Scientist: The target is a DUF2188 domain-containing protein, possibly just one domain of it, and the binder is a nanobody, numbered sequentially along its chain.

Target: MKKKLDDVWTVVYKDHDEEPMAFSYYSKTDAEIAKQTIEKSNGTQLVNEKEEVVGHIHLDWVYLIQGRLIKTD

Starting nanobody: QVQLQESGGGLVQAGGSLRLSCAASGRTFSLYVMGWFRQAPGKEREFVAAILVFLGKTYDADSVKGRFAISRDNAKNTVYLQMNSLKPEDTAVYYCAASESASLSFSEEEYDYWGQGTQVTVSS

Structure prediction before any mutation:
Amino acid sequence: MKKKLDDVWTVVYKDHDEEPMAFSYYSKTDAEIAKQTIEKSNGTQLVNEKEEVVGHIHLDWVYLIQGRLIKTD
Amino acid sequence: QVQLQESGGGLVQAGGSLRLSCAASGRTFSLYVMGWFRQAPGKEREFVAAILVFLGKTYDADSVKGRFAISRDNAKNTVYLQMNSLKPEDTAVYYCAASESASLSFSEEEYDYWGQGTQVTVSS
């Protein structure tokens, strides 16, 4: 079936320390790649030039949701 | 398959401010981190600041902490470097860089894509 232009694919995610965030894409494939990129960051240690750990990424959840843009006047 | 384009460089007096921009194009949804490096004449290129693309967390080199701020406009795939309280020692070519790697170090070897650079000159 032909995809409608107003369909969107939203990646919604929650960093443990931050409020939830989202990015929306017209392409499901693009959204899937973005979701995978975000998921790959989970558990990553952030290391400076002195090989010291300066941060740690902890995601509570990541979801891909189909949505629809509703145009208003 | 990502191109990076810097802008906003120039000549500024010490104590002044500049904002650099880096526009990313191409397959930007696979990028994990974007950041800024700089190279002064006769010196090695050094890390300035980085931002995690999706998480928005930022990291600054000690030499610029409190004076420079990296930020990102999610709608435009554009990263900014706000440079305040500029000093002559900040004079350098500033490079935008980006990586698809989930592993971050401040080392330039971890960055896959680079811009052409923009000159910042701070006069005394």

Where does it sit?

Colleague: Across the target's helical stretch from D30 to S41, strands carrying Y13, F23 and L46, and a loop from N48 to E51. CDR1 faces the helix, CDR2 spans helix and strands, and CDR3 reaches the loop. Every structure and binding outcome here is computed rather than measured. Each design is compared with the template, the best so far.

Scientist: Is the design with L to Y at position 31 and F to R at 54 worse at binding than the starting template?

Colleague: Yes, it is predicted to be worse. L31 in CDR1 only grazes the target's T37, but F54 in CDR2 nestles among its F23, A34, T37 and I38. A charge probably suits that greasy patch poorly, though the mutant has no reliable pose to confirm it.

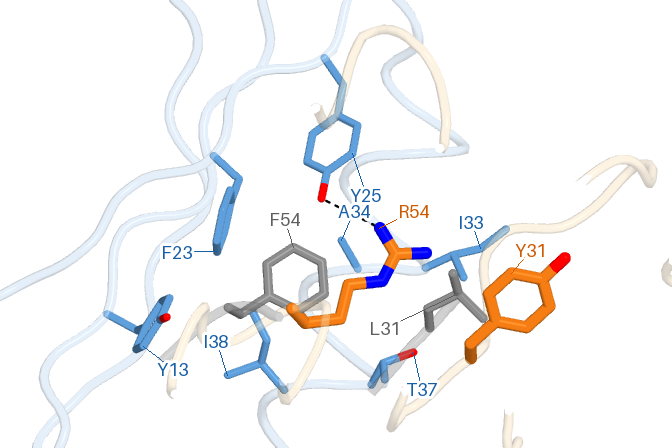
F54R and L31Y near the target's Y13, F23, T37 and I38, with old side chains gray, new ones orange and target residues blue. In every panel, a dashed line is a polar contact in that particular model; a bond that most other predictions lack is treated as absent in the text.

Scientist: Do L to Y at 104 and F to H at 106, both in CDR3, weaken or strengthen binding?

Colleague: Neither; predicted binding is steady, so the template stays. Y104 rests on the target's V47, without leucine's L46 contact or backbone hydrogen bond. H106 only brushes the loop where phenylalanine lay against N48 and E49. Those contacts seem dispensable here.

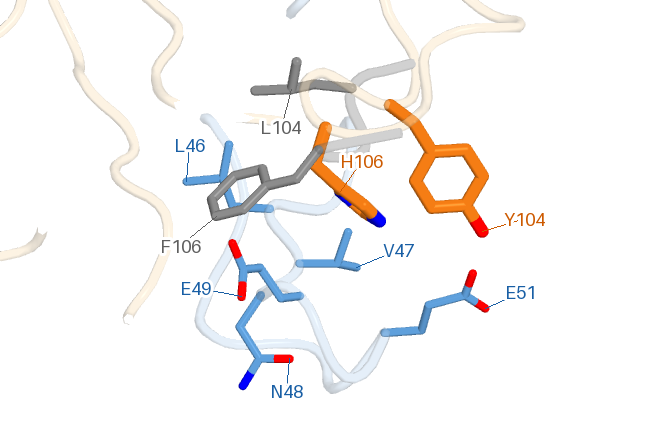
F106H and L104Y beside the target's L46, V47, N48 and E49.

Scientist: Do F to G at 54 and F to Y at 106 reduce the binder's hold?

Colleague: Yes, the predicted hold is reduced, and no dependable pose emerges. Glycine removes the ring between the target's F23 and I38, a likelier cause than an added hydroxyl by its polar loop.

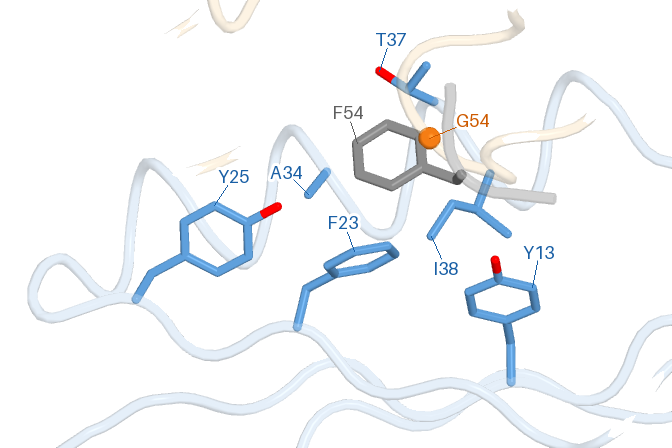
F54G beside the target's Y13, F23, A34, T37 and I38.

Scientist: Do S to D at 30 and S to L at 103 help or hurt?

Colleague: They hurt, in the prediction. S30 skims the target's I33 and T37, and S103 its T44. With such light contacts and an uncertain mutant pose, the cause is unclear.

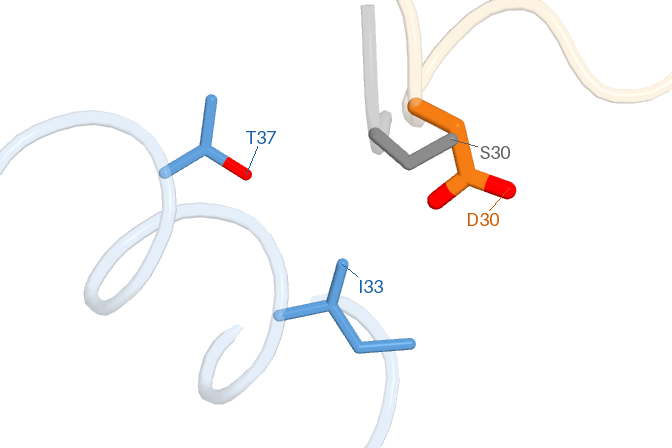
S30D near the target's I33 and T37.

Scientist: Could S to T at 30 with F to Y at 106 weaken the interaction?

Colleague: Unlikely; it is predicted to stay similar. T30 skims the helix as serine does. Y106 keeps the target's N48 and E49 and hydrogen-bonds to E51, perhaps gaining little because water competes for such bonds. The starting template remains.

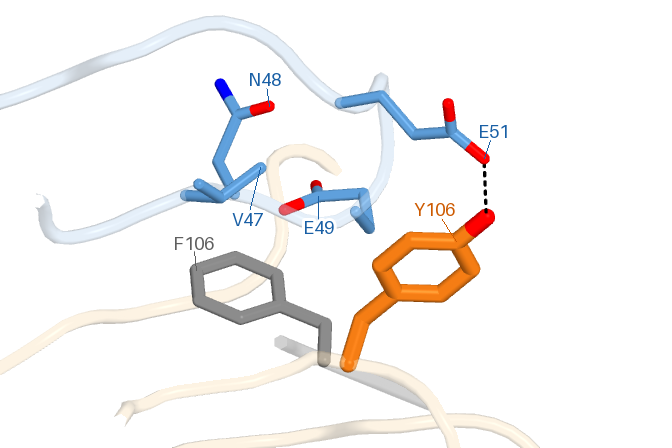
F106Y beside the target's V47, N48, E49 and E51.

Scientist: Is the design with F to P at 29 and Y to F at 59 worse?

Colleague: No, it is predicted to be better, and becomes the template. In CDR1, P29 keeps phenylalanine's contacts with the target's D30 and I33, adds Y25 and A34, and makes a backbone hydrogen bond to T37. F59 in CDR2 still covers the target's L46 and V54. Proline may settle its loop against the helix, but the mutations aren't separated.

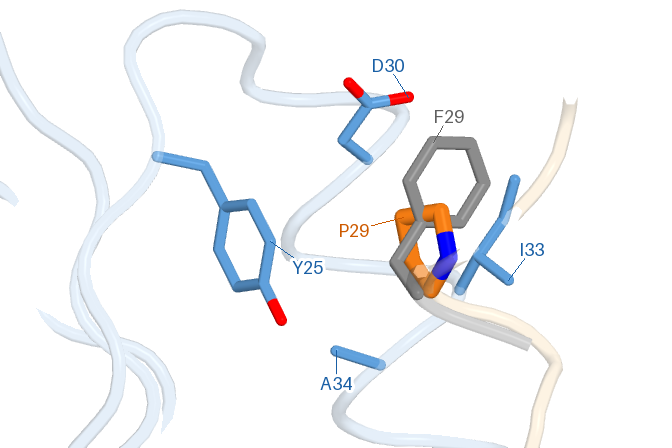
F29P beside the target's Y25, D30, I33 and A34.

Scientist: Do L to P at 31 and F to L at 106 weaken or strengthen binding?

Colleague: They greatly weaken predicted binding, leaving no trustworthy pose. L31 hardly meets the target, but another proline could distort CDR1. Leucine also removes the ring lying on the target's V47, N48 and E49. Either could matter.

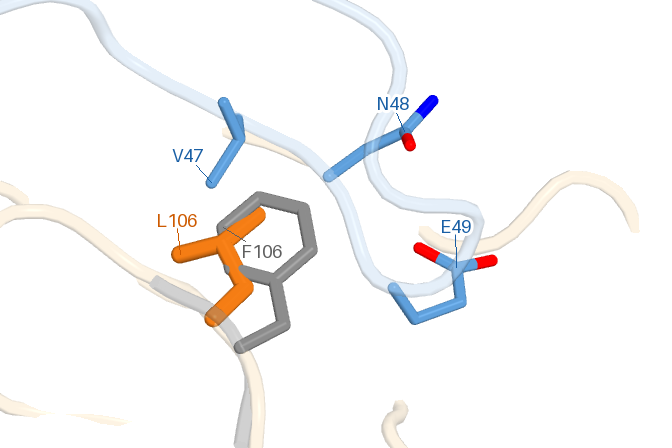
F106L beside the target's V47, N48 and E49.

Scientist: Do F to Y at 54 and S to R at 107 loosen the hold?

Colleague: No, the predicted hold becomes firmer, and both mutations enter the template. Y54 keeps the ring's packing and the backbone hydrogen bond to the target's Y13, and adds a hydrogen bond to Y25. In CDR3, R107 forms a salt bridge with the target's E51, where serine has no lasting contact. Both plausibly help, although the binder's K57 and D62 lose salt bridges.

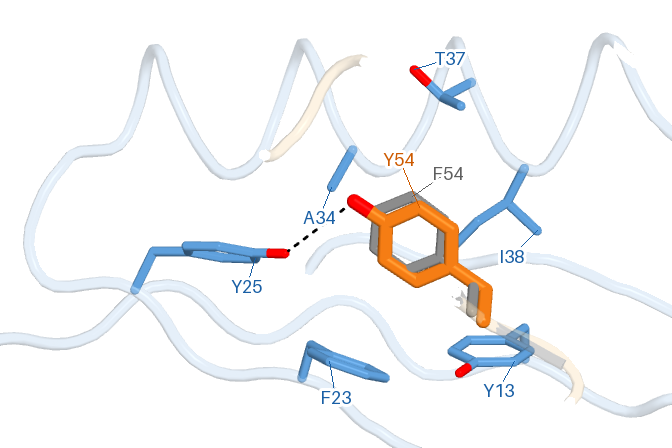
F54Y among the target's Y13, F23, Y25, A34, T37 and I38.

Scientist: Do S to T at both 30 and 103 help or hurt?

Colleague: They are predicted to hurt badly. Both positions lose faint contacts, and CDR1 loosens: the binder's R27 leaves the target's I33, and P29 leaves Y25 and D30. Branched threonine may shift the loops, but T30 appears tolerated in the starting template, so the cause is uncertain.

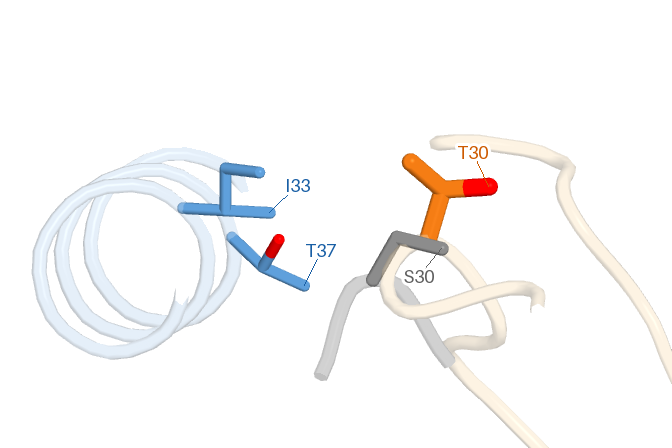
S30T near the target's I33 and T37.

Scientist: Could P to L at 29 with Y to L at 54 weaken the interaction?

Colleague: Yes, the prediction is much weaker. L29 retains only the target's D30, losing the other packing and the T37 hydrogen bond. L54 still occupies the greasy patch but gives up packing on the target's Y13 and the bond to Y25. Both losses may count.

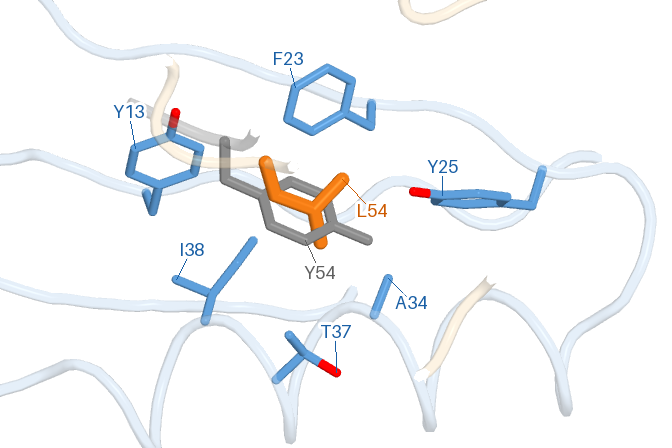
Y54L among the target's Y13, F23, Y25, A34, T37 and I38.

Scientist: Is the design with S to F at 30 and L to S at 31 worse than the template?

Colleague: Yes, far worse in the prediction, with no credible pose. The original residues just graze the target's helix, so their contacts explain little. They may instead support the shape of CDR1.

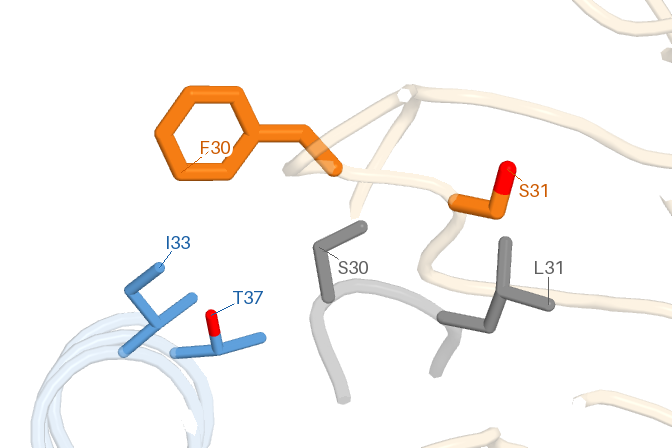
S30F and L31S near the target's I33 and T37.

Scientist: Do V to I at 53 and L to F at 55, in CDR2, weaken or strengthen binding?

Colleague: They greatly strengthen predicted binding, giving a new template. L55 rests only on the target's I57, whereas F55 reaches Y13, D15, S41, I57 and L59. I53, like valine, just brushes the target's F23. The broader ring filling a partly hydrophobic space is the likelier cause, though it isn't isolated. The binder's K57 and D62 also gain salt bridges to the target's E18 and K50.

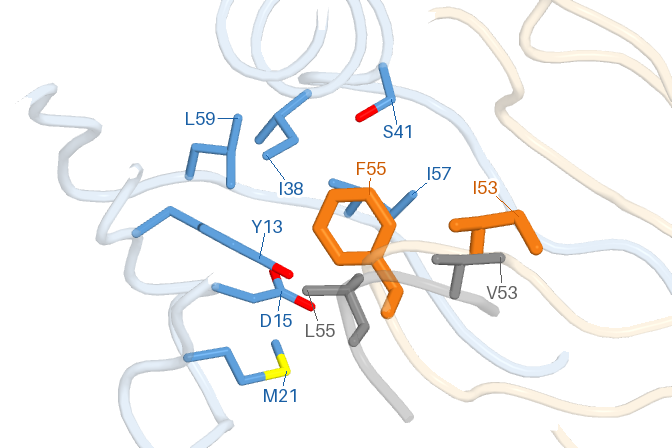
L55F and V53I with the target's Y13, D15, S41, I57 and L59.

Scientist: Do V to A at 33 and F to Y at 106 reduce the hold?

Colleague: No, the predicted hold is unaffected, and neither is kept. Position 33 in CDR1 has no consistent target contact either way. Y106 trades packing on the target's V47 for a hydrogen bond to E51.

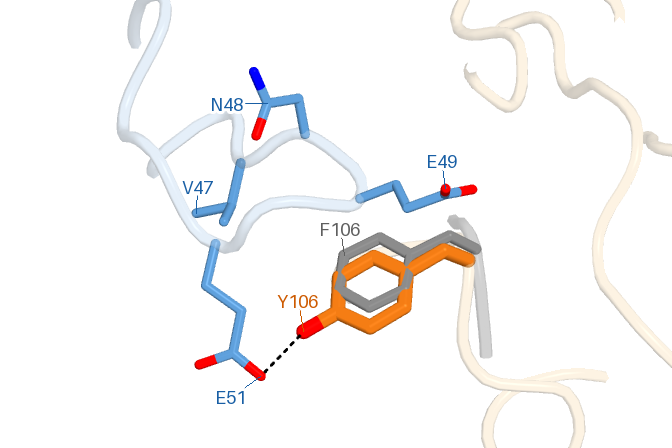
F106Y next to the target's V47, N48, E49 and E51.

Scientist: Do S to R at 103 and L to Y at 104 help or hurt?

Colleague: Neither, by prediction, so the template stands. R103 only grazes the target's T44 and Q45. L104 lies on its V47, while Y104 spreads over S41, T44, L46 and I57, hydrogen-bonding to S41 and the V47 backbone. But the binder's Y32 leaves I57 and A102 leaves S41, so tyrosine may simply take over its neighbours' work.

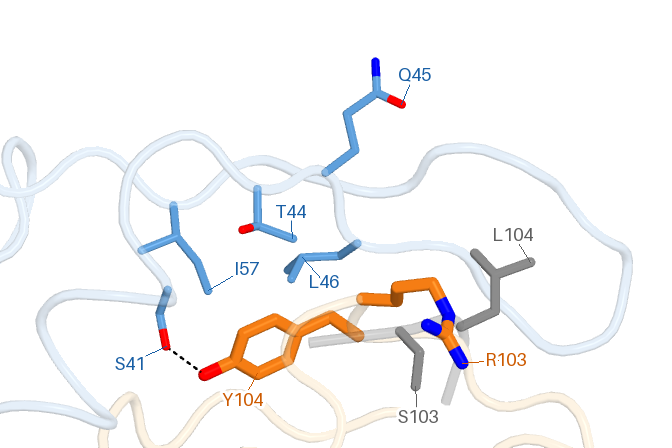
L104Y and S103R near the target's S41, T44, Q45, L46 and I57, with the old binder laid onto the new pose.

Scientist: Could G to R at 56 with F to Y at 106 weaken the interaction?

Colleague: Unlikely; it is expected to stay similar, and the template is unchanged. R56 in CDR2 reaches the target's M21, where glycine has no stable contact, but neighbouring K57 loses its salt bridge to E18, perhaps cancelling the gain. Y106 stays on the target's N48 and E49.

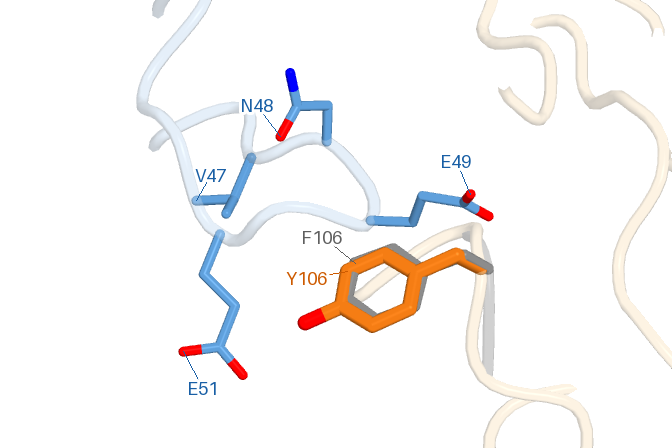
F106Y with the target's V47, N48, E49 and E51.

Scientist: Is the design with P to V at 29 and Y to M at 54 worse?

Colleague: Yes, it is predicted to be far worse. V29 loses the target's A34 and the T37 hydrogen bond. M54 still touches the target's F23 and I38 but loses packing on Y13, A34 and T37 and the Y25 bond. A flexible chain seems a poor substitute for a flat ring, though valine may share the blame.

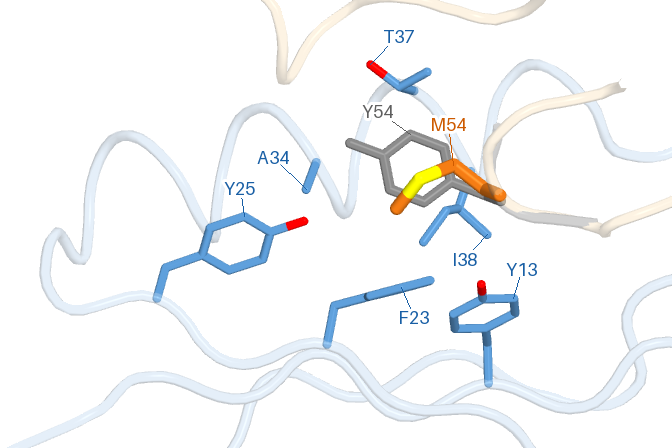
Y54M among the target's Y13, F23, Y25, A34, T37 and I38.

Scientist: Do Y to K at 32 and F to W at 106 weaken or strengthen binding?

Colleague: Neither; predicted binding holds steady, so the template stays. Y32 in CDR1 leans on the target's S41 and I57, while K32 only skims T37 and S41. W106 keeps the target's N48 and E49 and hydrogen-bonds to the backbone of V47 and N48, possibly compensating.

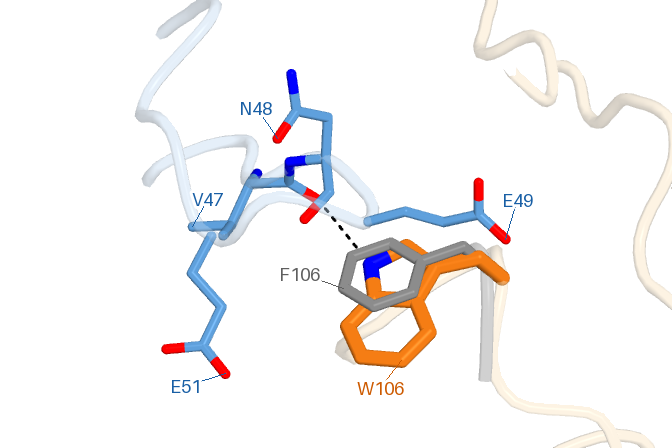
F106W beside the target's V47, N48, E49 and E51.

Scientist: Do Y to I at 54 and F to Y at 106 reduce the hold?

Colleague: Yes, the predicted hold is sharply reduced. I54 keeps its backbone bond to the target's Y13 but loses A34 and the Y25 hydrogen bond. Y106 keeps its loop contacts and bonds to E51. Since Y106 appears in comparable designs on this template, isoleucine is the likely cause.

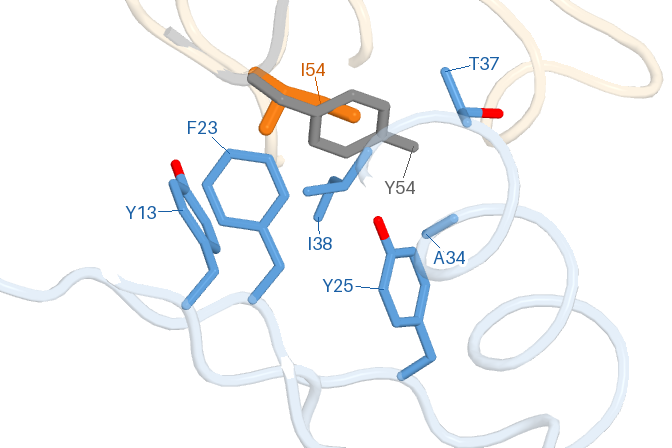
Y54I among the target's Y13, F23, Y25, A34, T37 and I38.

Scientist: Which design is best overall?

Colleague: The one carrying P29, I53, Y54, F55, F59 and R107. It is predicted to bind far better than the start, with a confidently modelled interface.

Final nanobody: QVQLQESGGGLVQAGGSLRLSCAASGRTPSLYVMGWFRQAPGKEREFVAAILIYFGKTFDADSVKGRFAISRDNAKNTVYLQMNSLKPEDTAVYYCAASESASLSFREEEYDYWGQGTQVTVSS

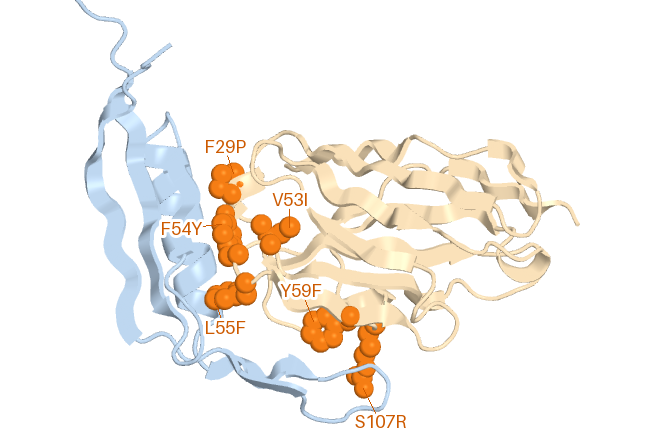
The final complex, with the target pale blue, the binder pale orange and side chains that differ from the start as orange spheres.

Scientist: What does this target want from a binder?

Colleague: The predictions favor aromatic rings in CDR2: tyrosine at 54, lying among the target's Y13, F23 and helix and bonding to Y25, and phenylalanine at 55, reaching I57 and L59. They also favor proline at 29 against the helix and arginine at 107 facing the target's E51. Each arrives with another mutation, so individual credit is inferred.

In CDR3, positions 104 and 106 accept several aromatic side chains without a clear predicted gain. The predictions argue against a nonaromatic residue at 54, or leucine or valine for P29. They also favor leaving the binder's S30 and L31 alone: those hardly touch the target, yet most designs that change them fare worse.